The target is an SH3 domain-containing protein with this sequence: MSTMYEDVDIENPDGVSGDGNDICDGLIGVVVNCLSLNIREKASVDSDVIAEAKALDELKIDMVNSNDDWYAVCTVAGIEGFCMKKFIAVRK

The starting antibody Fv, with VH and VL each numbered sequentially, is: VH: QITLKESGPTLVKPTQTLTLTCTVSGFSVENFSVNWIRQPPGKALEWLGVILLLDVKEYNAAFMSRLTITKDNSKNQVVLTMNNMDPVDTATYYCARDTGPSDSTAFLYWGQGTLVTVSS VL: DIQMTQSPSSLSASVGDRVTITCKASQDIINFLAWYQQKPGKAPKLLIYDASKRLTGVPDRFSGSGYGTDFTFTISSLQPEDIATYFCQQDFRIVATFGQGTKLEIK

Here is the predicted structure of the unmutated complex.
Amino acid sequence: MSTMYEDVDIENPDGVSGDGNDICDGLIGVVVNCLSLNIREKASVDSDVIAEAKALDELKIDMVNSNDDWYAVCTVAGIEGFCMKKFIAVRK
Amino acid sequence: QITLKESGPTLVKPTQTLTLTCTVSGFSVENFSVNWIRQPPGKALEWLGVILLLDVKEYNAAFMSRLTITKDNSKNQVVLTMNNMDPVDTATYYCARDTGPSDSTAFLYWGQGTLVTVSS
Amino acid sequence: DIQMTQSPSSLSASVGDRVTITCKASQDIINFLAWYQQKPGKAPKLLIYDASKRLTGVPDRFSGSGYGTDFTFTISSLQPEDIATYFCQQDFRIVATFGQGTKLEIK
């Protein structure tokens, strides 16, 4: 996941964002709903915790490998894993 | 020691706007989500909404047209505003905080609750 | 929204009895299920989170189990101080929903 700034906009069927916050571009998630967020090896509560993110930490989001309830993410330290969407707000 | 306390109790006439303030201590509203939950007499708990870090908000769809949650970081307060009150909105209103560092967002800390009565 | 259906709505049992309350989710919530005790005039008190984890200080007689859609709360040996209404709650989604409650009384 070395070029996450080239996000694929699979969830935008029109392919065009009107005026500003283009969600398919530079997807960054911010930890907003917990003090300490588990980053897991797989998108499962049964998967090993391999890192932690703290409140207000920024994570790069890989939308292609994300699913309905889990973001695939990369931490600032370069750890790749999964976290639950309910703890993350997406911003540009 | 973590505490939350709702303002009130409040008597409101139908169509008027309810404003409740949750004052917290032992933690900063900058760092934790604060939720509003109500309970009509003898009935189930009903989640109203949450204000998250960075003022990100989520509301129960049934109330979102008349509900606003805001916070004042300097006063360590969270404010609920609900427009167009109706007698069916009579309930005990709670502010609550989740468990904190975990995968769980269950509500560990609750205010004592405040009775809001809506009647003519 | 995820609907939580709790049963029974009321229950009467004797001191020392095993009490079981069930909660069913309208969709898979994995293990994101909490149980609360609420006494009259008081705020709810969290007992169990993640379906089966007791909070520190909660007596061993309280337990929870379940995964997916079907969840069970058990009091292994009912005590007089356990008279309360008990609620389940899903915290799988940010929009929380609660069961309608089970009022527990002592015979």

Every structure and outcome here is a computed prediction, and none has been measured.

## Mutant 1

With VH A106I, VL F32L and VL I94L, is predicted binding stronger or weaker than in the starting design? Weaker, so the starting design remains the template, the best design so far and the one on which the next mutant is built.

In the template, VL F32 rests against target V45 and M84, VL I94 grazes target N33 and K86, and VH A106 has no steady contact. The mutant cannot be placed on the target with confidence, so there are no new contacts to compare, and the loss cannot be assigned to any one substitution.

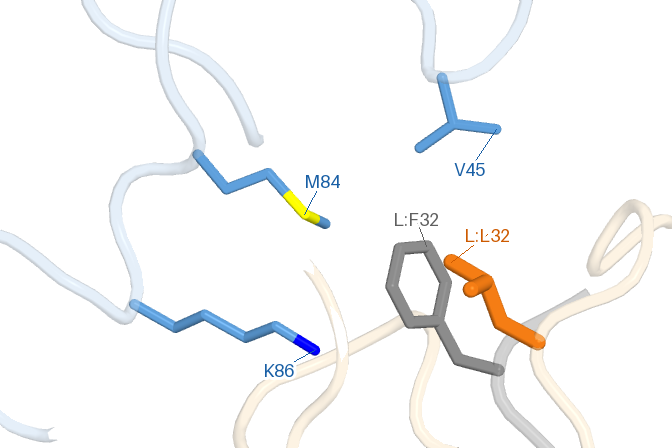
VL F32L is shown with target V45, M84 and K86, with the old side chain in gray, the new one in orange and the target residues in blue. The close-ups each come from a single predicted structure, whose polar contacts are dashed; the text goes by what most predictions agree on, which may be fewer bonds.

## Mutant 2

Is the mutant carrying VH G100W, VL F32Y and VL R93H predicted to be a poorer binder than the template? Yes, it is, and the template stays.

VL R93 forms a salt bridge with target D69, which a shorter, mostly neutral histidine is unlikely to keep. VL F32Y adds a hydroxyl beside the nonpolar target V45 and M84, and VH G100W puts a large ring where glycine only brushes target C34 and L35. Any of these could be costly, but the model offers no reliable complex to tell them apart.

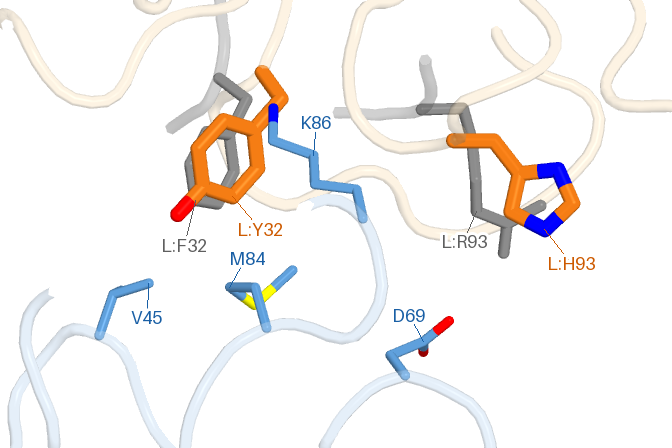
VL F32Y and VL R93H are shown with target V45, D69, M84 and K86.

## Mutant 3

Does VH T105W hurt or help modelled binding? It hurts, and the substitution is dropped.

VH T105, in CDR-H3, hydrogen bonds to target K86 and lies against target F87. With tryptophan, the binding arrangement becomes uncertain. The likely reading is that this site suits a small polar side chain, whereas tryptophan removes the hydroxyl and needs much more room.

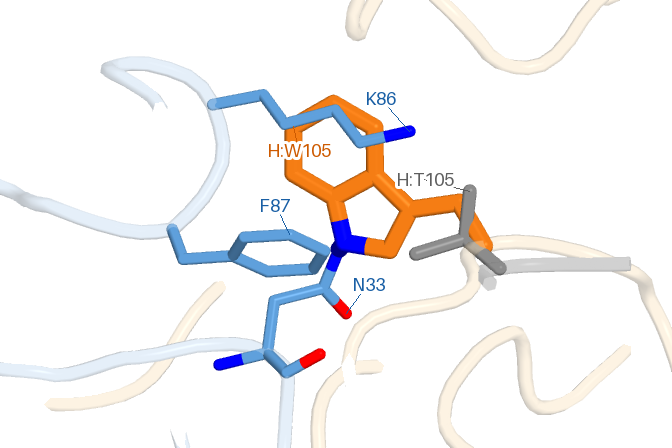
VH T105W is shown with target N33, K86 and F87.

## Mutant 4

Taken together, do VH D103E, VL F32L and VL F92W give a better, worse or equivalent predicted binder? A better one, which becomes the template with all three substitutions.

In CDR-H3, VH E103 keeps the aspartate's salt bridge to target R40 and its packing against target N38. It loses the hydrogen bond to N38, but reaches target M84 and gains a backbone hydrogen bond with target K86. VL L32 retains target M84 while giving up V45, and VL W92 covers target D69 and M84 as phenylalanine did. Elsewhere, VL D91 loses its salt bridge to target K86.

The longer acid and the broader ring may both fit better around target M84, though this mutant does not separate their effects. VL F32L also appears in mutant 1, so the same substitution can belong to a losing combination and a winning one.

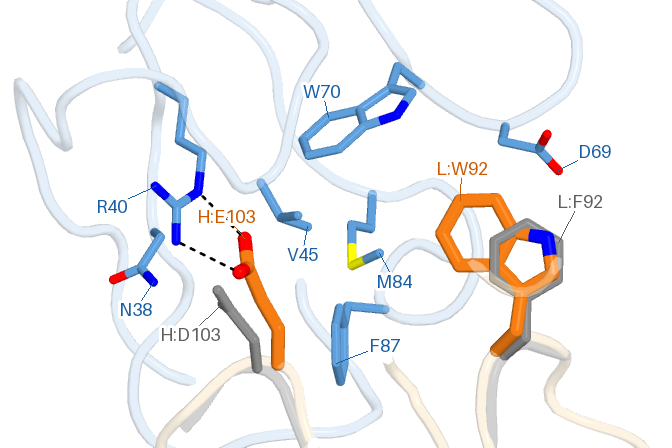
VH D103E and VL F92W are shown with target residues including N38, R40, D69 and M84.

## Mutant 5

Is VH L52T beneficial, detrimental or neutral for predicted binding? Strongly detrimental, so leucine stays.

VH L52, in CDR-H2, nestles against target V32 and N33. Threonine is shorter and more polar, and with it the model finds no dependable fit. The nonpolar reach of leucine is probably what seats this loop on the target.

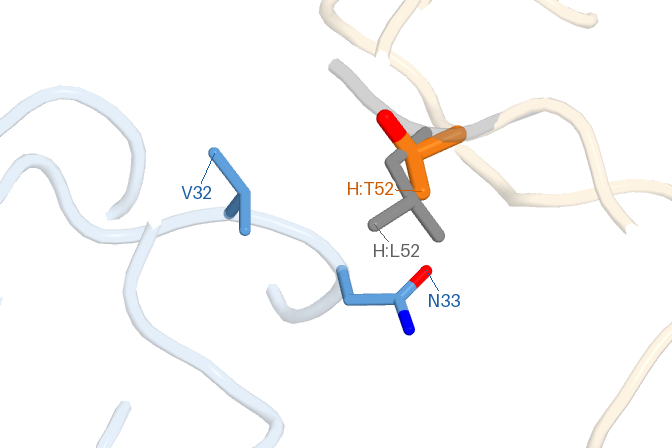
VH L52T is shown with target V32 and N33.

## Mutant 6

Which word fits the computed binding of the VH P101R mutant, stronger or weaker? Much stronger, and this mutant is the new template.

VH P101 leans on target L35, whereas the arginine makes only glancing contact with target S36. The gains appear in its CDR-H3 neighbours: VH G100 forms backbone-to-backbone hydrogen bonds with target L35 and S36, and VH S102 forms another with target S36. Proline restricts backbone shape, so removing it plausibly lets the loop pair with this stretch of the target. The benefit may owe little to arginine's charge.

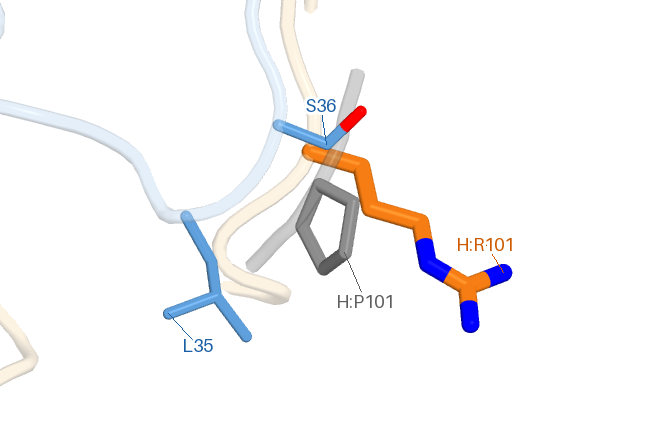
VH P101R is shown with target L35 and S36.

## Mutant 7

Does VH E103D, which restores the starting residue, make a poorer predicted binder than the template? Yes, a far poorer one, and glutamate is kept.

VH E103 touches target N38, R40 and M84, with a salt bridge to R40 and a backbone hydrogen bond with target K86. Aspartate has the same charge but is one methylene shorter, and it leaves the complex poorly defined. This suggests that reach matters in the current template. Aspartate does pair with target R40 in the starting design, so the required length may depend on the surrounding substitutions.

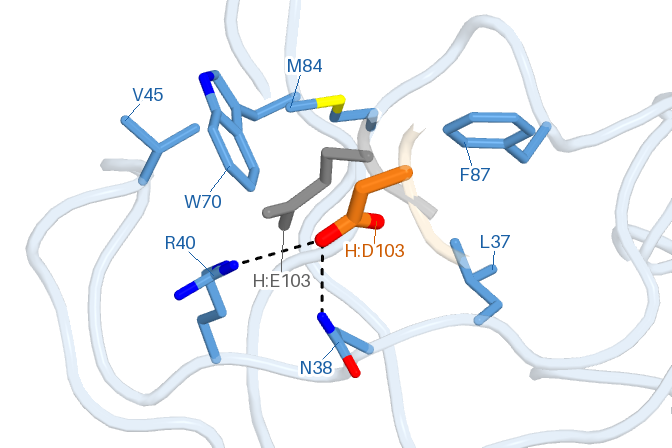
VH E103D is shown with target residues including N38, R40 and M84.

## Mutant 8

Would you expect VH S33D to hurt or help binding? It is predicted to hurt badly, and the template is unchanged.

VH S33, in CDR-H1, hydrogen bonds to target N33. The aspartate mutant yields no trustworthy placement, so the cause has to be inferred: a larger, charged group may be hard to accommodate where a small neutral hydroxyl fits.

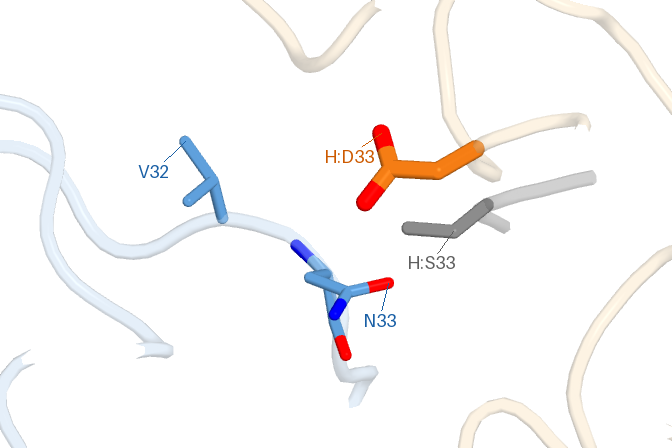
VH S33D is shown with target V32 and N33.

## Mutant 9

How does VL D91N rate in the model: better binder, worse binder or equivalent? Much worse, so aspartate stays.

Both residues at this CDR-L3 position make a backbone hydrogen bond with target K86. The losses are on the other chain, where VH G100 and VH S102 each lose a hydrogen bond to the backbone of target S36, and VH L54 leaves target V32. Although the template has no salt bridge here, a negative charge near target K86 may still help position the loops. The local contacts alone do not explain the drop.

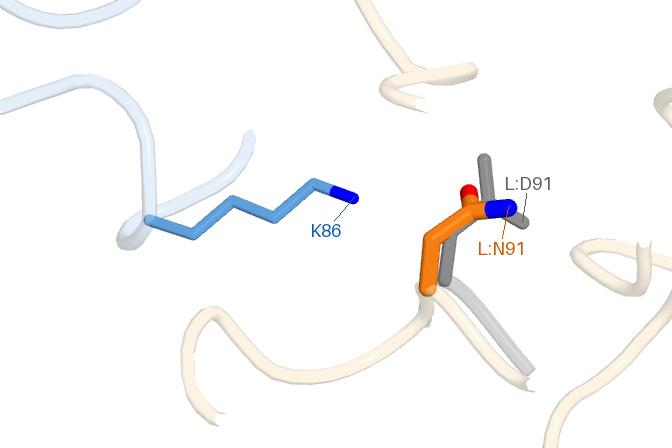
VL D91N is shown with target K86.

## Mutant 10

Which describes the predicted effect of VL D91Y: beneficial, detrimental or neutral? Detrimental by a wide margin, and the template stands.

Tyrosine also keeps the backbone hydrogen bond with target K86. However, VH S102 loses hydrogen bonds to the backbone of target S36 and N38, and VH E103 loses its backbone bond with target K86. Two replacements of very different size both disturb CDR-H3, which points to the missing charge as a possible common cause.

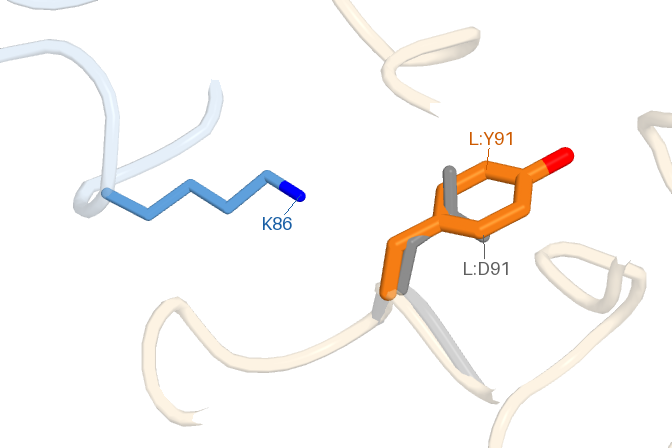
VL D91Y is shown with target K86.

## Mutant 11

Is modelled binding stronger or weaker with VH N31Y, VL I30L and VL I94Q? Far weaker, and none of the three is carried forward.

Little changes at the substituted sites. VH Y31 skims target L35 as asparagine did, VL L30 still meets target V45, and VL Q94 loses only faint contacts with target N33 and K86. Elsewhere, VH S33 loses its hydrogen bond to target N33, while target V32 loses both its packing with VH L52 and its backbone pairing with VH L53. That loosening probably outweighs a new contact between VH S102 and target C34, but which substitution causes it is unclear.

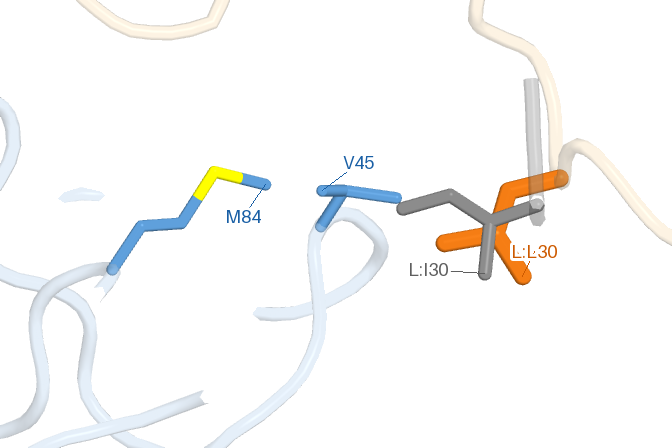
VL I30L is shown with target V45 and M84.

## Mutant 12

Is the VH S33Y mutant expected to bind more poorly than the template? Yes, much more poorly, so serine stays.

In place of serine's hydrogen bond to target N33, tyrosine bonds to the backbone of target V32, N33 and C34 and presses against V32 and N33. But VH L54 shifts from target V32 to V30, and VH S102 loses its hydrogen bonds with target S36. The ring seems to win local contacts by displacing neighbouring loops. Together with VH S33D, this suggests that the position needs to stay small.

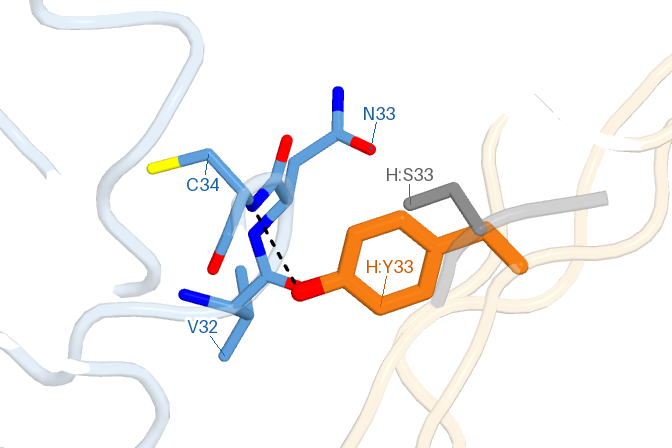
VH S33Y is shown with target V32, N33 and C34.

## Mutant 13

Does VL N31L hurt or help predicted binding? Neither; it is about equal, and the template keeps asparagine.

In CDR-L1, leucine turns a marginal contact with target V45 into closer packing, and VL W92 gains a hydrogen bond to target D69. A nonpolar side chain is a reasonable partner for valine, and the contacts do not explain why these additions bring no clear benefit.

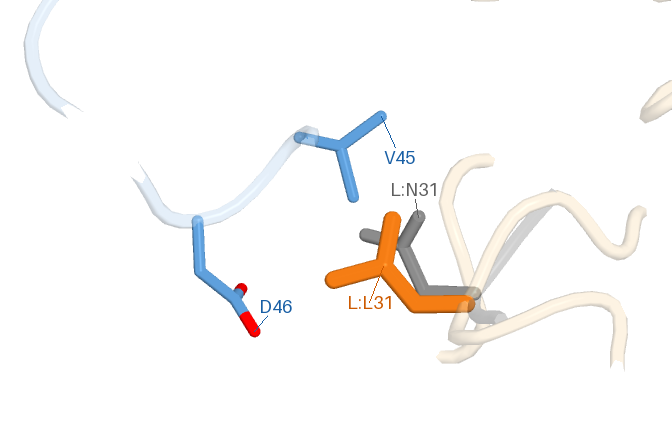
VL N31L is shown with target V45 and D46.

## Mutant 14

Do VH L53F, VH S102N and VH T105R make a better, worse or equivalent binder in the prediction? A far worse one, and all three are discarded.

Each replaces a well-connected residue. VH L53 pairs with the backbone of target V32 and contacts target V32, A55 and L56. VH S102 hydrogen bonds to the backbone of target S36 and N38 and sits against target L37 and F87. VH T105 engages target K86 and F87.

The mutant has no well-defined position on the target. All three new side chains are larger, and arginine brings a positive charge near target K86, so crowding or repulsion is plausible, though no single substitution can be blamed.

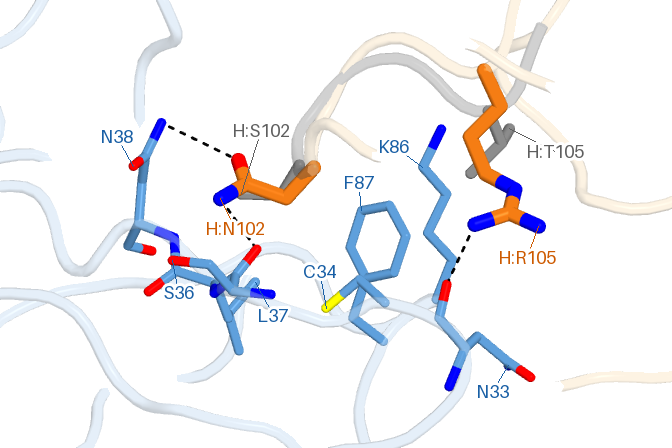
VH S102N and VH T105R are shown with target residues including S36, L37, N38, K86 and F87.

## Mutant 15

Would you call VL I94T beneficial, detrimental or neutral? It is predicted to be detrimental, and isoleucine stays.

VL I94, in CDR-L3, lightly touches target N33 and K86, and threonine keeps only the light contact with K86. So small a change does not readily explain the result. Isoleucine may help support the loop's shape. That would fit the poorer mutants carrying leucine or glutamine here, although both contain other substitutions.

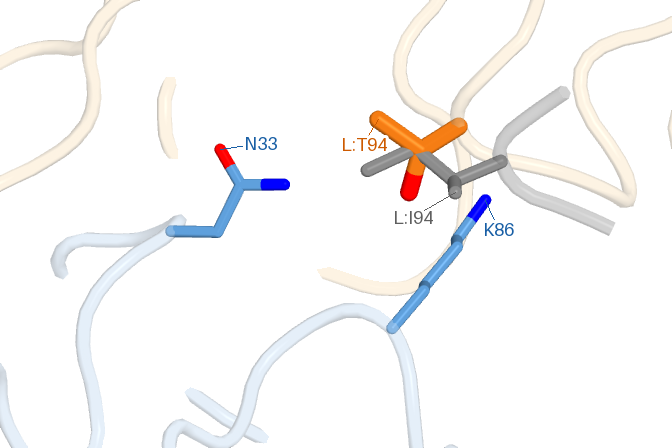
VL I94T is shown with target N33 and K86.

## Mutant 16

Does VL I30E make computed binding stronger or weaker? Stronger, and the mutant becomes the template.

Isoleucine at this CDR-L1 position only packs against target V45. Glutamate keeps that contact, extends it to target S44, and hydrogen bonds to S44 and the backbone of V45. It probably suits this target loop because its methylene groups supply packing while its carboxylate accepts hydrogen bonds. In addition, VH T105 now rests against target K86, framework residue VL Y67 meets target D46, and VL W92 hydrogen bonds to target D69.

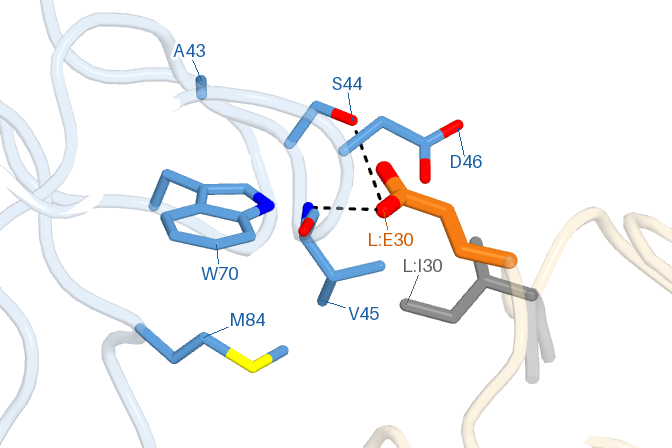
VL I30E is shown with target residues including A43, S44, V45 and D46.

## The resulting design

Mutant 16 is the best design overall. It carries VH P101R, VH D103E, VL I30E, VL F32L and VL F92W, has a confidently modelled interface, and is predicted to bind far better than the starting design.

Its sequence is: VH: QITLKESGPTLVKPTQTLTLTCTVSGFSVENFSVNWIRQPPGKALEWLGVILLLDVKEYNAAFMSRLTITKDNSKNQVVLTMNNMDPVDTATYYCARDTGRSESTAFLYWGQGTLVTVSS VL: DIQMTQSPSSLSASVGDRVTITCKASQDIENLLAWYQQKPGKAPKLLIYDASKRLTGVPDRFSGSGYGTDFTFTISSLQPEDIATYFCQQDWRIVATFGQGTKLEIK

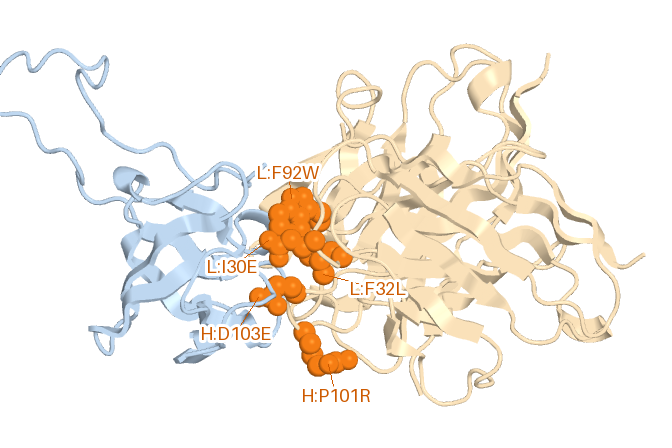
The whole final complex is shown with the target in pale blue, the binder in pale orange and the side chains that differ from the start as orange spheres.

The predictions favor a CDR-H3 that lies along the backbone of target L35 to N38, with glycine at VH 100, arginine in place of proline at VH 101, and small hydroxyl side chains at VH 102 and 105 beside target F87. At VH 103 they favor glutamate, long enough to engage both target R40 and M84. Around target V32, N33 and L56, the preferred design keeps a small, neutral VH S33 and nonpolar leucines at VH 52 to 54.

On VL, the predictions favor glutamate at 30 for target S44 and V45, aspartate at 91 near target K86, and isoleucine at 94. VL L32 and W92 cover target M84 and VL R93 pairs with target D69, though none of these three is tested alone.

The changes they disfavor include bulk at VH 33 or 105, a shorter polar residue at VH 52, a shorter acid at VH 103, and loss of the charge at VL 91. Extra side-chain contacts appear to be a poor trade whenever they cost the backbone hydrogen bonds with target V32 or S36.